Researcher: The target is cytochrome c class I from Saprospiraceae.

Target sequence: MRPIFLLSFLLLGLFACEQPNAYGDGAMLYEKHCANCHGDQGEGLEELIPPLAQADALMQAGTAAACWVRYGLHGPILVNGQEFDNEMPENKALSAVEITNVLNYVRNSWGNKGEFLQLDQVQEQLLNCQK

Starting antibody Fv: VH: QVQLVQSGAEVKKPGSSVKVSCKASGYTFTSYLIHWVRQAPGQGLEWIGYIFLFLDLIEYNQKFKDKATITADESTNTAYMELSSLRSEDTAVYYCARRDSDKAYWGQGTLVTVSS VL: DIQMTQSPSTLSASVGDRVTITCSASSSVSSLHWYQQKPGKAPKLLIYTISSLASGVPARFSGSGSGTEFTLTISSLQPDDFATYYCHQPVYNPHTFGQGTKVEVK

Here is the predicted structure of the unmutated complex.
Amino acid sequence: MRPIFLLSFLLLGLFACEQPNAYGDGAMLYEKHCANCHGDQGEGLEELIPPLAQADALMQAGTAAACWVRYGLHGPILVNGQEFDNEMPENKALSAVEITNVLNYVRNSWGNKGEFLQLDQVQEQLLNCQK
Amino acid sequence: QVQLVQSGAEVKKPGSSVKVSCKASGYTFTSYLIHWVRQAPGQGLEWIGYIFLFLDLIEYNQKFKDKATITADESTNTAYMELSSLRSEDTAVYYCARRDSDKAYWGQGTLVTVSS
Amino acid sequence: DIQMTQSPSTLSASVGDRVTITCSASSSVSSLHWYQQKPGKAPKLLIYTISSLASGVPARFSGSGSGTEFTLTISSLQPDDFATYYCHQPVYNPHTFGQGTKVEVK
């Protein structure tokens, strides 16, 4: 009356734990910290929040985008020929590892094809962000 | 399906106030801007301002800063615009609107008529 | 304030005509939208971000321009296209509309 039912549901749980994707942690970090402003598909929001999908400014920035994540982005930025002049808030909750993971996710999502940023390069960049 | 439904037409006397509502459905209310735009009879479009609840951001056209108050109630998915010290020049259709990249959604409009 | 000036204010045209409407900004804007409006109706988005076709809008509509000069083109006017058209700059506060261009039969 008891043992067969419990055994079947325990086996299904094991298949949900697999996360072999190098960008898996970045996707969860993006959803939690970025998507509410930049959209689930990196589409941005009107003329207020720039896109990340196929965004020339993001892809050209390389590791410099880490400074935008940690300290915010102040003043105007041109993204795909369109000017955005709303400030991006800082996020001091994300570690250098987490910033690296989310940047590699967005730089390789929604048609973006960027070189993989290395943690030591991002750490070095974060020591030298301009305020 | 995204929908914006506005409150009905109002007839007001000069010096009074009016509060227009815009009930949103079909999307996450806090995640998009709601703009307010007016159109006087036979005239063009005039932007009043917007609210964006996720960032607690409200912007006004300076012309309307002392005329209009934009608020919202997240629990009812409803945006509001209150117009104070009404004058005959405030007679217009008032719209709420939301935009995606490739689509715009407008309320049906609310006619506010100010006459003695 | 960035003033948006449309030309012409009224345009008489026949079905099949190529129609061109211009919008001039008093200073440079990096984005501009085009709206169509028919009497008693809310505006409808046609073109967003200067040149991108809005969802469900026929391919005969196109937008172009940069800086201070922008153009809406209807390649072959259809009966459904008789309406008033507005350009709109959404970049700088206050967001501003052009005064409108009425496209009418003739």

Modeller: All structures and binding effects discussed here are computed, and would need experiments to confirm them.

Researcher: I number each chain sequentially, with H: for heavy, L: for light and no prefix for the target. What does the first trial, H:S31N, do?

Modeller: H:S31, in CDR-H1, only grazes L45. The mutation leaves predicted binding about the same, so the starting design remains the baseline. Asparagine forms a hydrogen bond with N36, which may do little more than replace bonds to water.

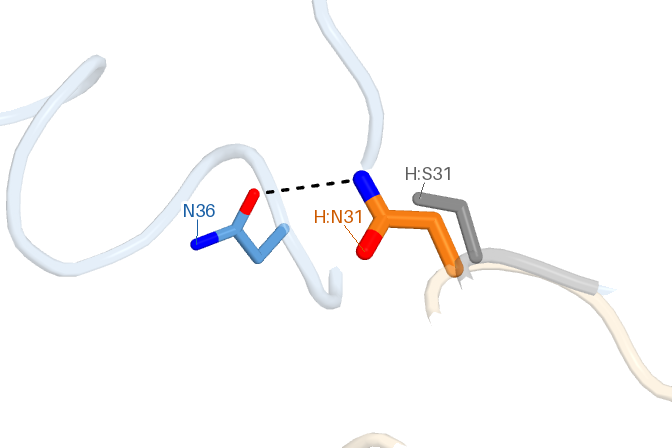
H:S31N is shown near N36, with the old side chain gray, the new one orange and the target residue blue. Throughout, dashed lines are the polar contacts of just the one model drawn; the text counts only contacts that most of the models share.

Researcher: What about removing a hydroxyl with H:Y50F?

Modeller: H:Y50, in CDR-H2, has marginal contact with L48. The variant is about as likely to bind, by the model, and is not kept. Phenylalanine meets L48 just as lightly, suggesting that the hydroxyl contributes little.

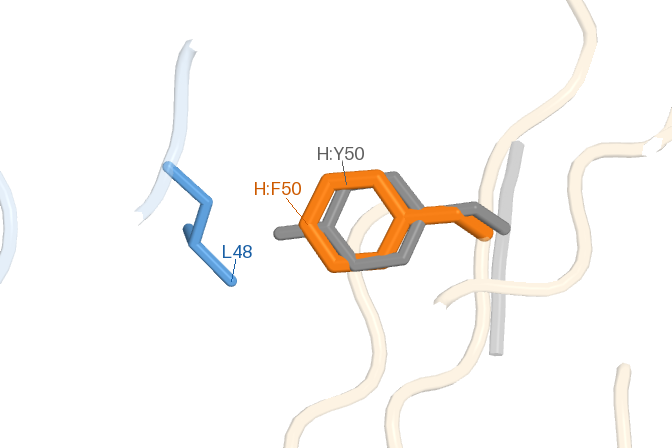
H:Y50F is shown with target L48.

Researcher: And L:S31D, in the light chain?

Modeller: This CDR-L1 serine hydrogen-bonds to E47 and rests against Q82. The aspartate variant is expected to be a much weaker binder, so serine stays. The complex cannot be modelled reliably, but a negative charge beside E47 would probably be repelled.

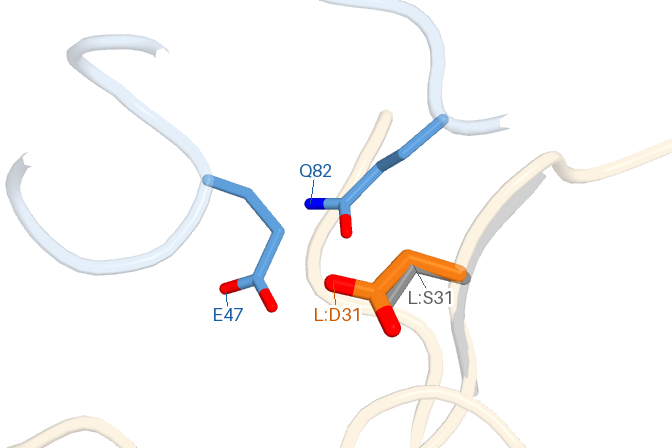
L:S31D is laid onto the baseline's pose beside target E47 and Q82.

Researcher: How does H:F54S fare?

Modeller: The H:F54 ring, in CDR-H2, lies against N36 and C37. Predicted binding hardly changes, and the baseline keeps phenylalanine. Serine retains only a faint contact with N36, so the ring's packing seems dispensable.

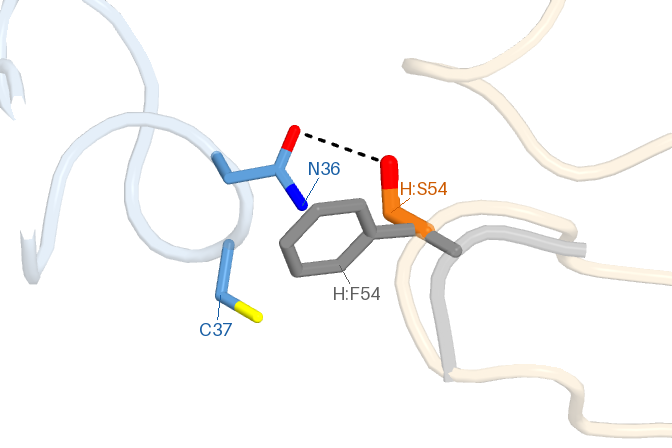
H:F54S is shown with target N36 and C37.

Researcher: Suppose H:F52L, H:F54Y and H:R99I come together.

Modeller: In CDR-H2, H:F52 covers the hydrophobic L45, L48 and I49, while H:F54 meets N36 and C37. In CDR-H3, H:R99 lies along E46 and forms a salt bridge with E47. The combination is predicted to diminish binding sharply and is dropped. No dependable binding arrangement emerges. Losing the positive charge beside two glutamates is a plausible cause, as is reduced cover of the hydrophobic patch, but this trial cannot separate the mutations.

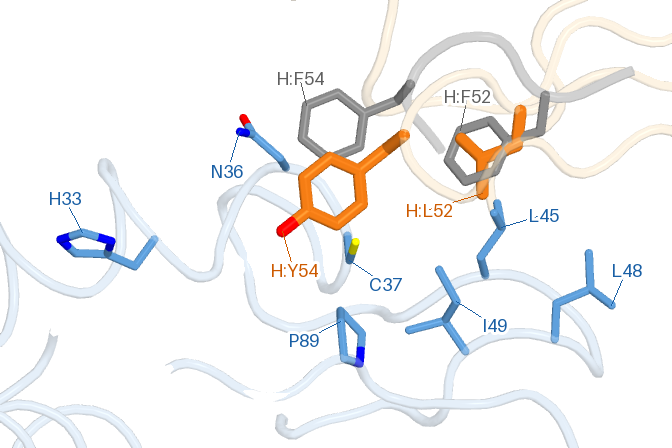
H:F52L and H:F54Y are shown with target H33, N36, C37, L45, L48, I49 and P89.

Researcher: What happens with H:Y50R?

Modeller: This replaces the tyrosine that skims L48. By the model, the variant is far less likely to bind, so tyrosine remains. The new contacts are uncertain. Since phenylalanine is tolerated, the site may need an aromatic ring to support nearby loops, or may accommodate a charge poorly.

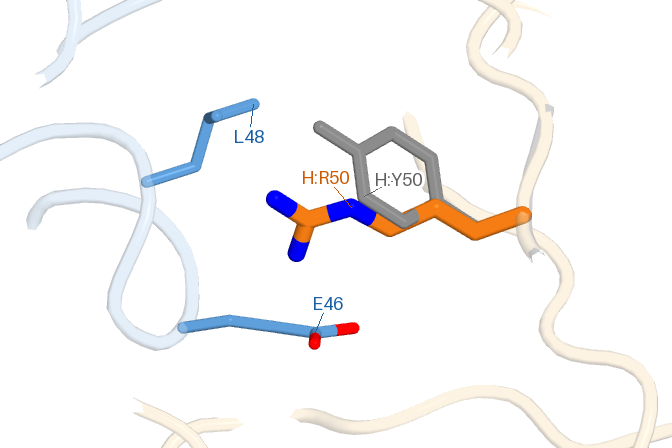
H:Y50R is laid onto the baseline's pose near target E46 and L48.

Researcher: What does L:Y92G do?

Modeller: L:Y92, in CDR-L3, hydrogen-bonds to E83. The variant is expected to bind about equally well and is not carried forward. Glycine has no persistent contact with the target, which suggests that this hydrogen bond is worth little overall.

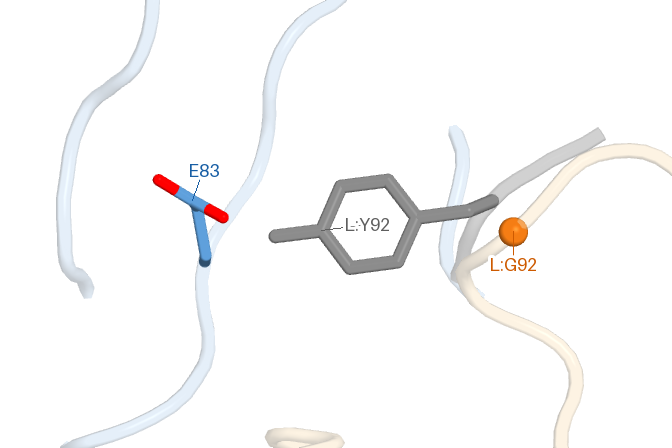
L:Y92G is shown with target E83.

Researcher: And adding a positive charge with H:S101K?

Modeller: H:S101, in CDR-H3, just reaches E43. The model sees no real difference in binding, and the baseline stands. Lysine settles on no target residue. Despite the nearby glutamate, its flexible side chain probably stays in water.

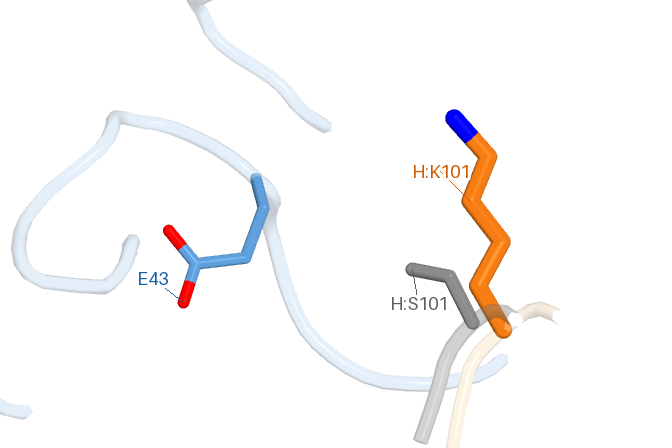
H:S101K is shown with target E43.

Researcher: How about L:P90A?

Modeller: This CDR-L3 proline sits against E47. Alanine is predicted to boost binding and enters the baseline. It touches E47 only lightly, while H:R99 gains a salt bridge with E46 alongside the one with E47. Removing the proline ring may let the two glutamates settle more favorably around the arginine.

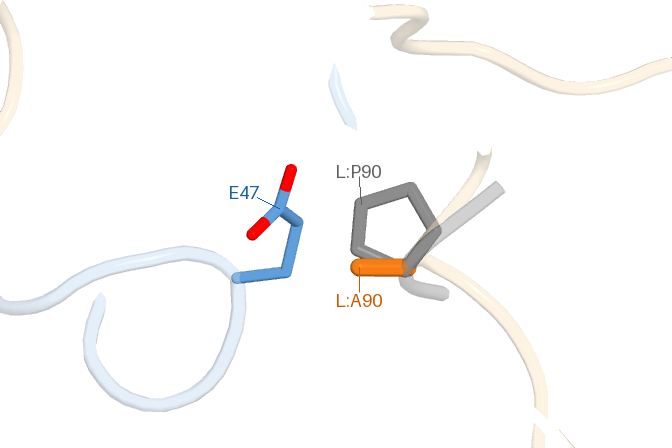
L:P90A is shown with target E47.

Researcher: What does L:A90I do at that same position?

Modeller: It replaces the alanine that now brushes E47. The result is expected to be a far weaker binder, so alanine stays. There is no trustworthy structure to inspect, but the order of alanine, then proline, then isoleucine suggests that space is tight. A branched, greasy side chain could crowd the glutamates.

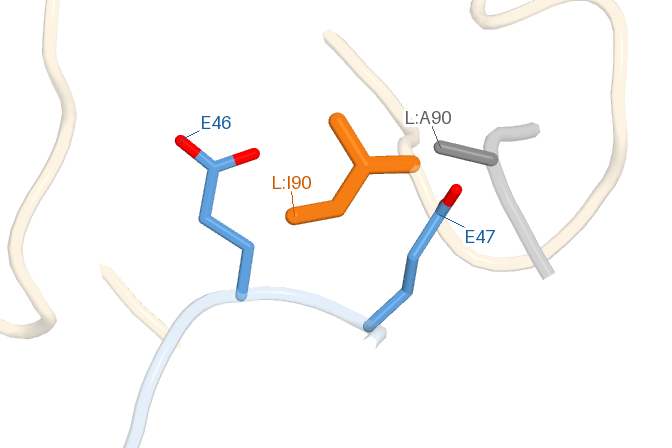
L:A90I is shown with target E46 and E47.

Researcher: Take H:F54R, H:L55K and L:Y92F together.

Modeller: H:F54 contacts N36 and C37, its CDR-H2 neighbor H:L55 leans on C37, and L:Y92 bonds to E83. This variant is much less likely to bind, by the model, and is discarded. Its placement on the target is unresolved. Earlier trials tolerate losing either aromatic ring, so the loss of leucine or the adjacent new positive charges are plausible causes, though neither is tested alone.

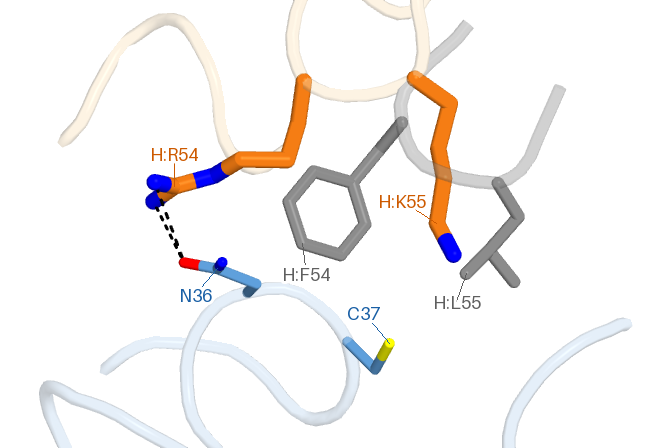
H:F54R and H:L55K are shown with target N36 and C37.

Researcher: What about L:S31Y?

Modeller: This is again the serine that bonds to E47 and touches Q82. Tyrosine is predicted to diminish binding greatly and is not adopted. Its contacts cannot be assigned with confidence. The ring is probably too large to put its hydroxyl where serine's sits.

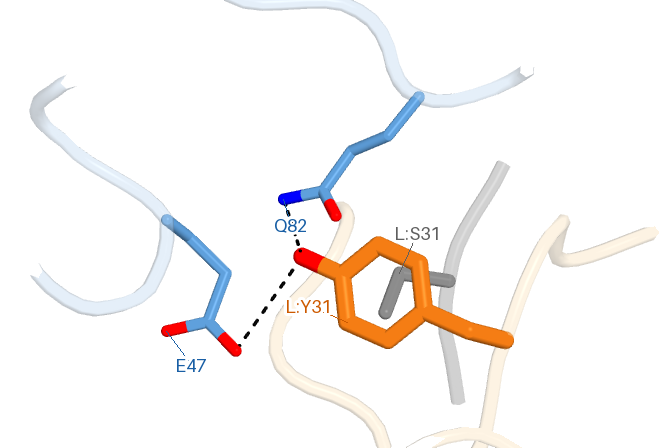
L:S31Y is shown with target E47 and Q82.

Researcher: How does L:V91H compare with the baseline?

Modeller: L:V91, in CDR-L3, makes glancing contact with E47 and E83. Expected binding is about level, so valine is retained. Histidine presses against E83 and hydrogen-bonds to it, while L:S31 and L:A90 pack more closely with E47. However, H:R99 loses its salt bridge with E46, so the gains and the loss may cancel.

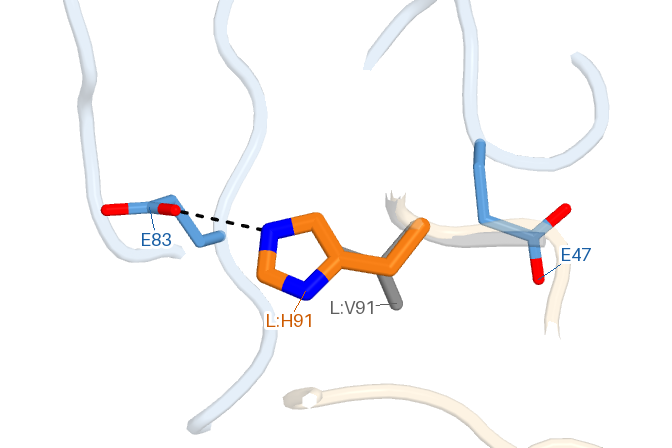
L:V91H is shown with target E47 and E83.

Researcher: What comes of combining H:S31N, H:L57K and L:S31N?

Modeller: H:S31 grazes L45, H:L57 in CDR-H2 rests on L48, and L:S31 engages E47 and Q82. The combination is expected to be a stronger binder, and all three mutations join the baseline. H:N31 hydrogen-bonds to N36, H:K57 still lies against L48, and L:N31 preserves both the E47 hydrogen bond and the Q82 contact.

Lysine can pack through its carbon chain while adding a charge that may suit this acidic surface. At L:31, asparagine offers a donor without aspartate's charge or tyrosine's bulk. H:S31N alone makes no clear difference to the starting design, and no single mutation can be credited here.

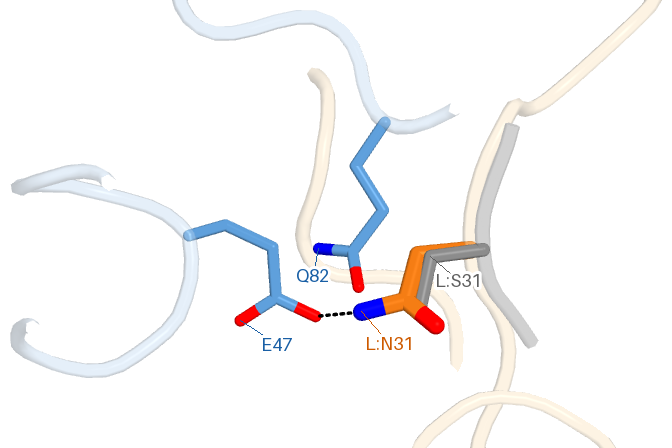
L:S31N is shown with target E47 and Q82.

Researcher: And H:L33M with H:R99L and L:S30N?

Modeller: H:L33, in CDR-H1, contacts L45, E46 and L48, and H:R99 pairs with both E46 and E47. L:S30, in CDR-L1, touches Q82 and hydrogen-bonds to the E83 backbone. By the model, these mutations make the antibody far less likely to bind, and none is kept. No reliable complex is predicted. Both trials that remove H:R99 fare badly, which points to its charge, but each includes other mutations that could be responsible.

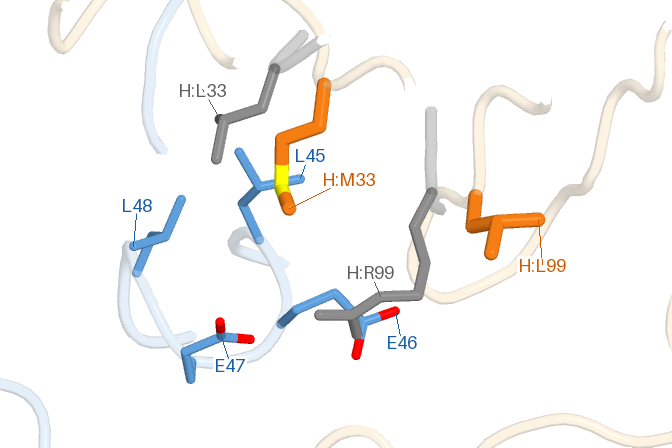
H:L33M and H:R99L are shown with target L45, E46, E47 and L48.

Researcher: What does H:F52Y do?

Modeller: H:F52 is the ring covering L45, L48 and I49. Tyrosine is predicted to boost binding and is carried forward. It packs against the same residues, so the contacts do not explain the gain. Its hydroxyl might suit a partly exposed edge of the patch.

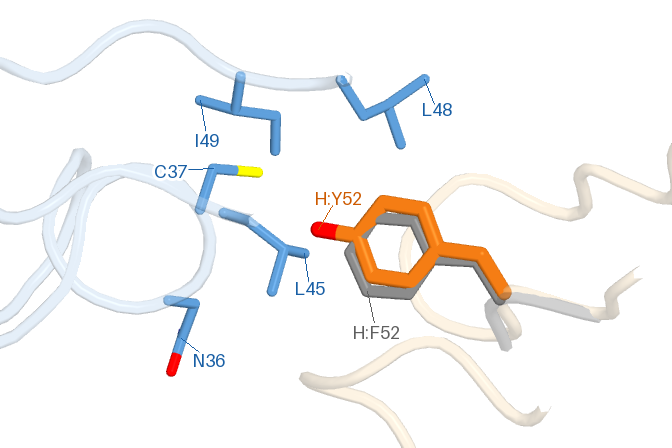
H:F52Y is shown with target N36, C37, L45, L48 and I49.

Researcher: Which design is best overall?

Modeller: The one carrying H:S31N, H:F52Y, H:L57K, L:S31N and L:P90A. It is expected to be a much stronger binder than the starting design, and its interface is modelled with confidence.

Final sequence: VH: QVQLVQSGAEVKKPGSSVKVSCKASGYTFTNYLIHWVRQAPGQGLEWIGYIYLFLDKIEYNQKFKDKATITADESTNTAYMELSSLRSEDTAVYYCARRDSDKAYWGQGTLVTVSS VL: DIQMTQSPSTLSASVGDRVTITCSASSSVSNLHWYQQKPGKAPKLLIYTISSLASGVPARFSGSGSGTEFTLTISSLQPDDFATYYCHQAVYNPHTFGQGTKVEVK

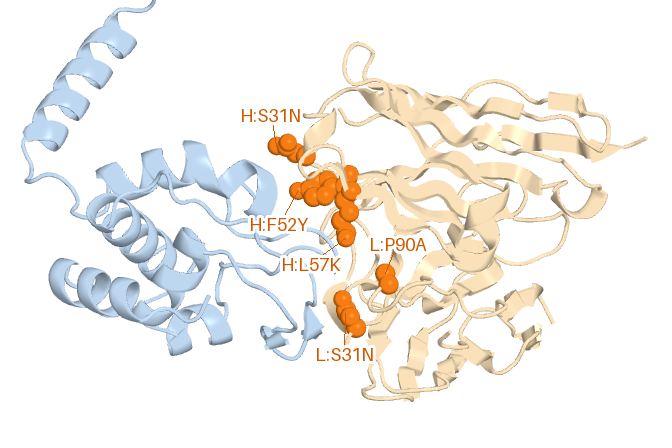
The whole final complex is shown with the target pale blue, the binder pale orange and the side chains that differ from the start as orange spheres.

Researcher: What does this target want from a binder?

Modeller: The predictions favor matching both the acidic and hydrophobic parts of the loop from L45 to I49. Its glutamates are met by a positive charge at H:R99 and by hydrogen bonds, from H:H35 to E46 and from L:N31 and L:H33 to E47. A small alanine at L:90 appears to leave them room. The hydrophobic residues are covered by H:Y32, H:L33, H:K57 and an aromatic ring at H:52, preferably tyrosine.

Around that core, H:N31, H:F54 and H:L55 meet the N36 and C37 patch, while L:S30 and L:Y92 reach the strand bearing Q82 and E83. The rings at H:54 and L:92 each seem dispensable, and an extra hydrogen bond at the rim need not help.

The predictions disfavor an acidic or bulky residue at L:31, a large branched one at L:90, and arginine in place of the ring at H:50. Less certainly, because the evidence comes from combined mutations, they also argue against removing H:R99 or putting positive charges at both H:54 and H:55.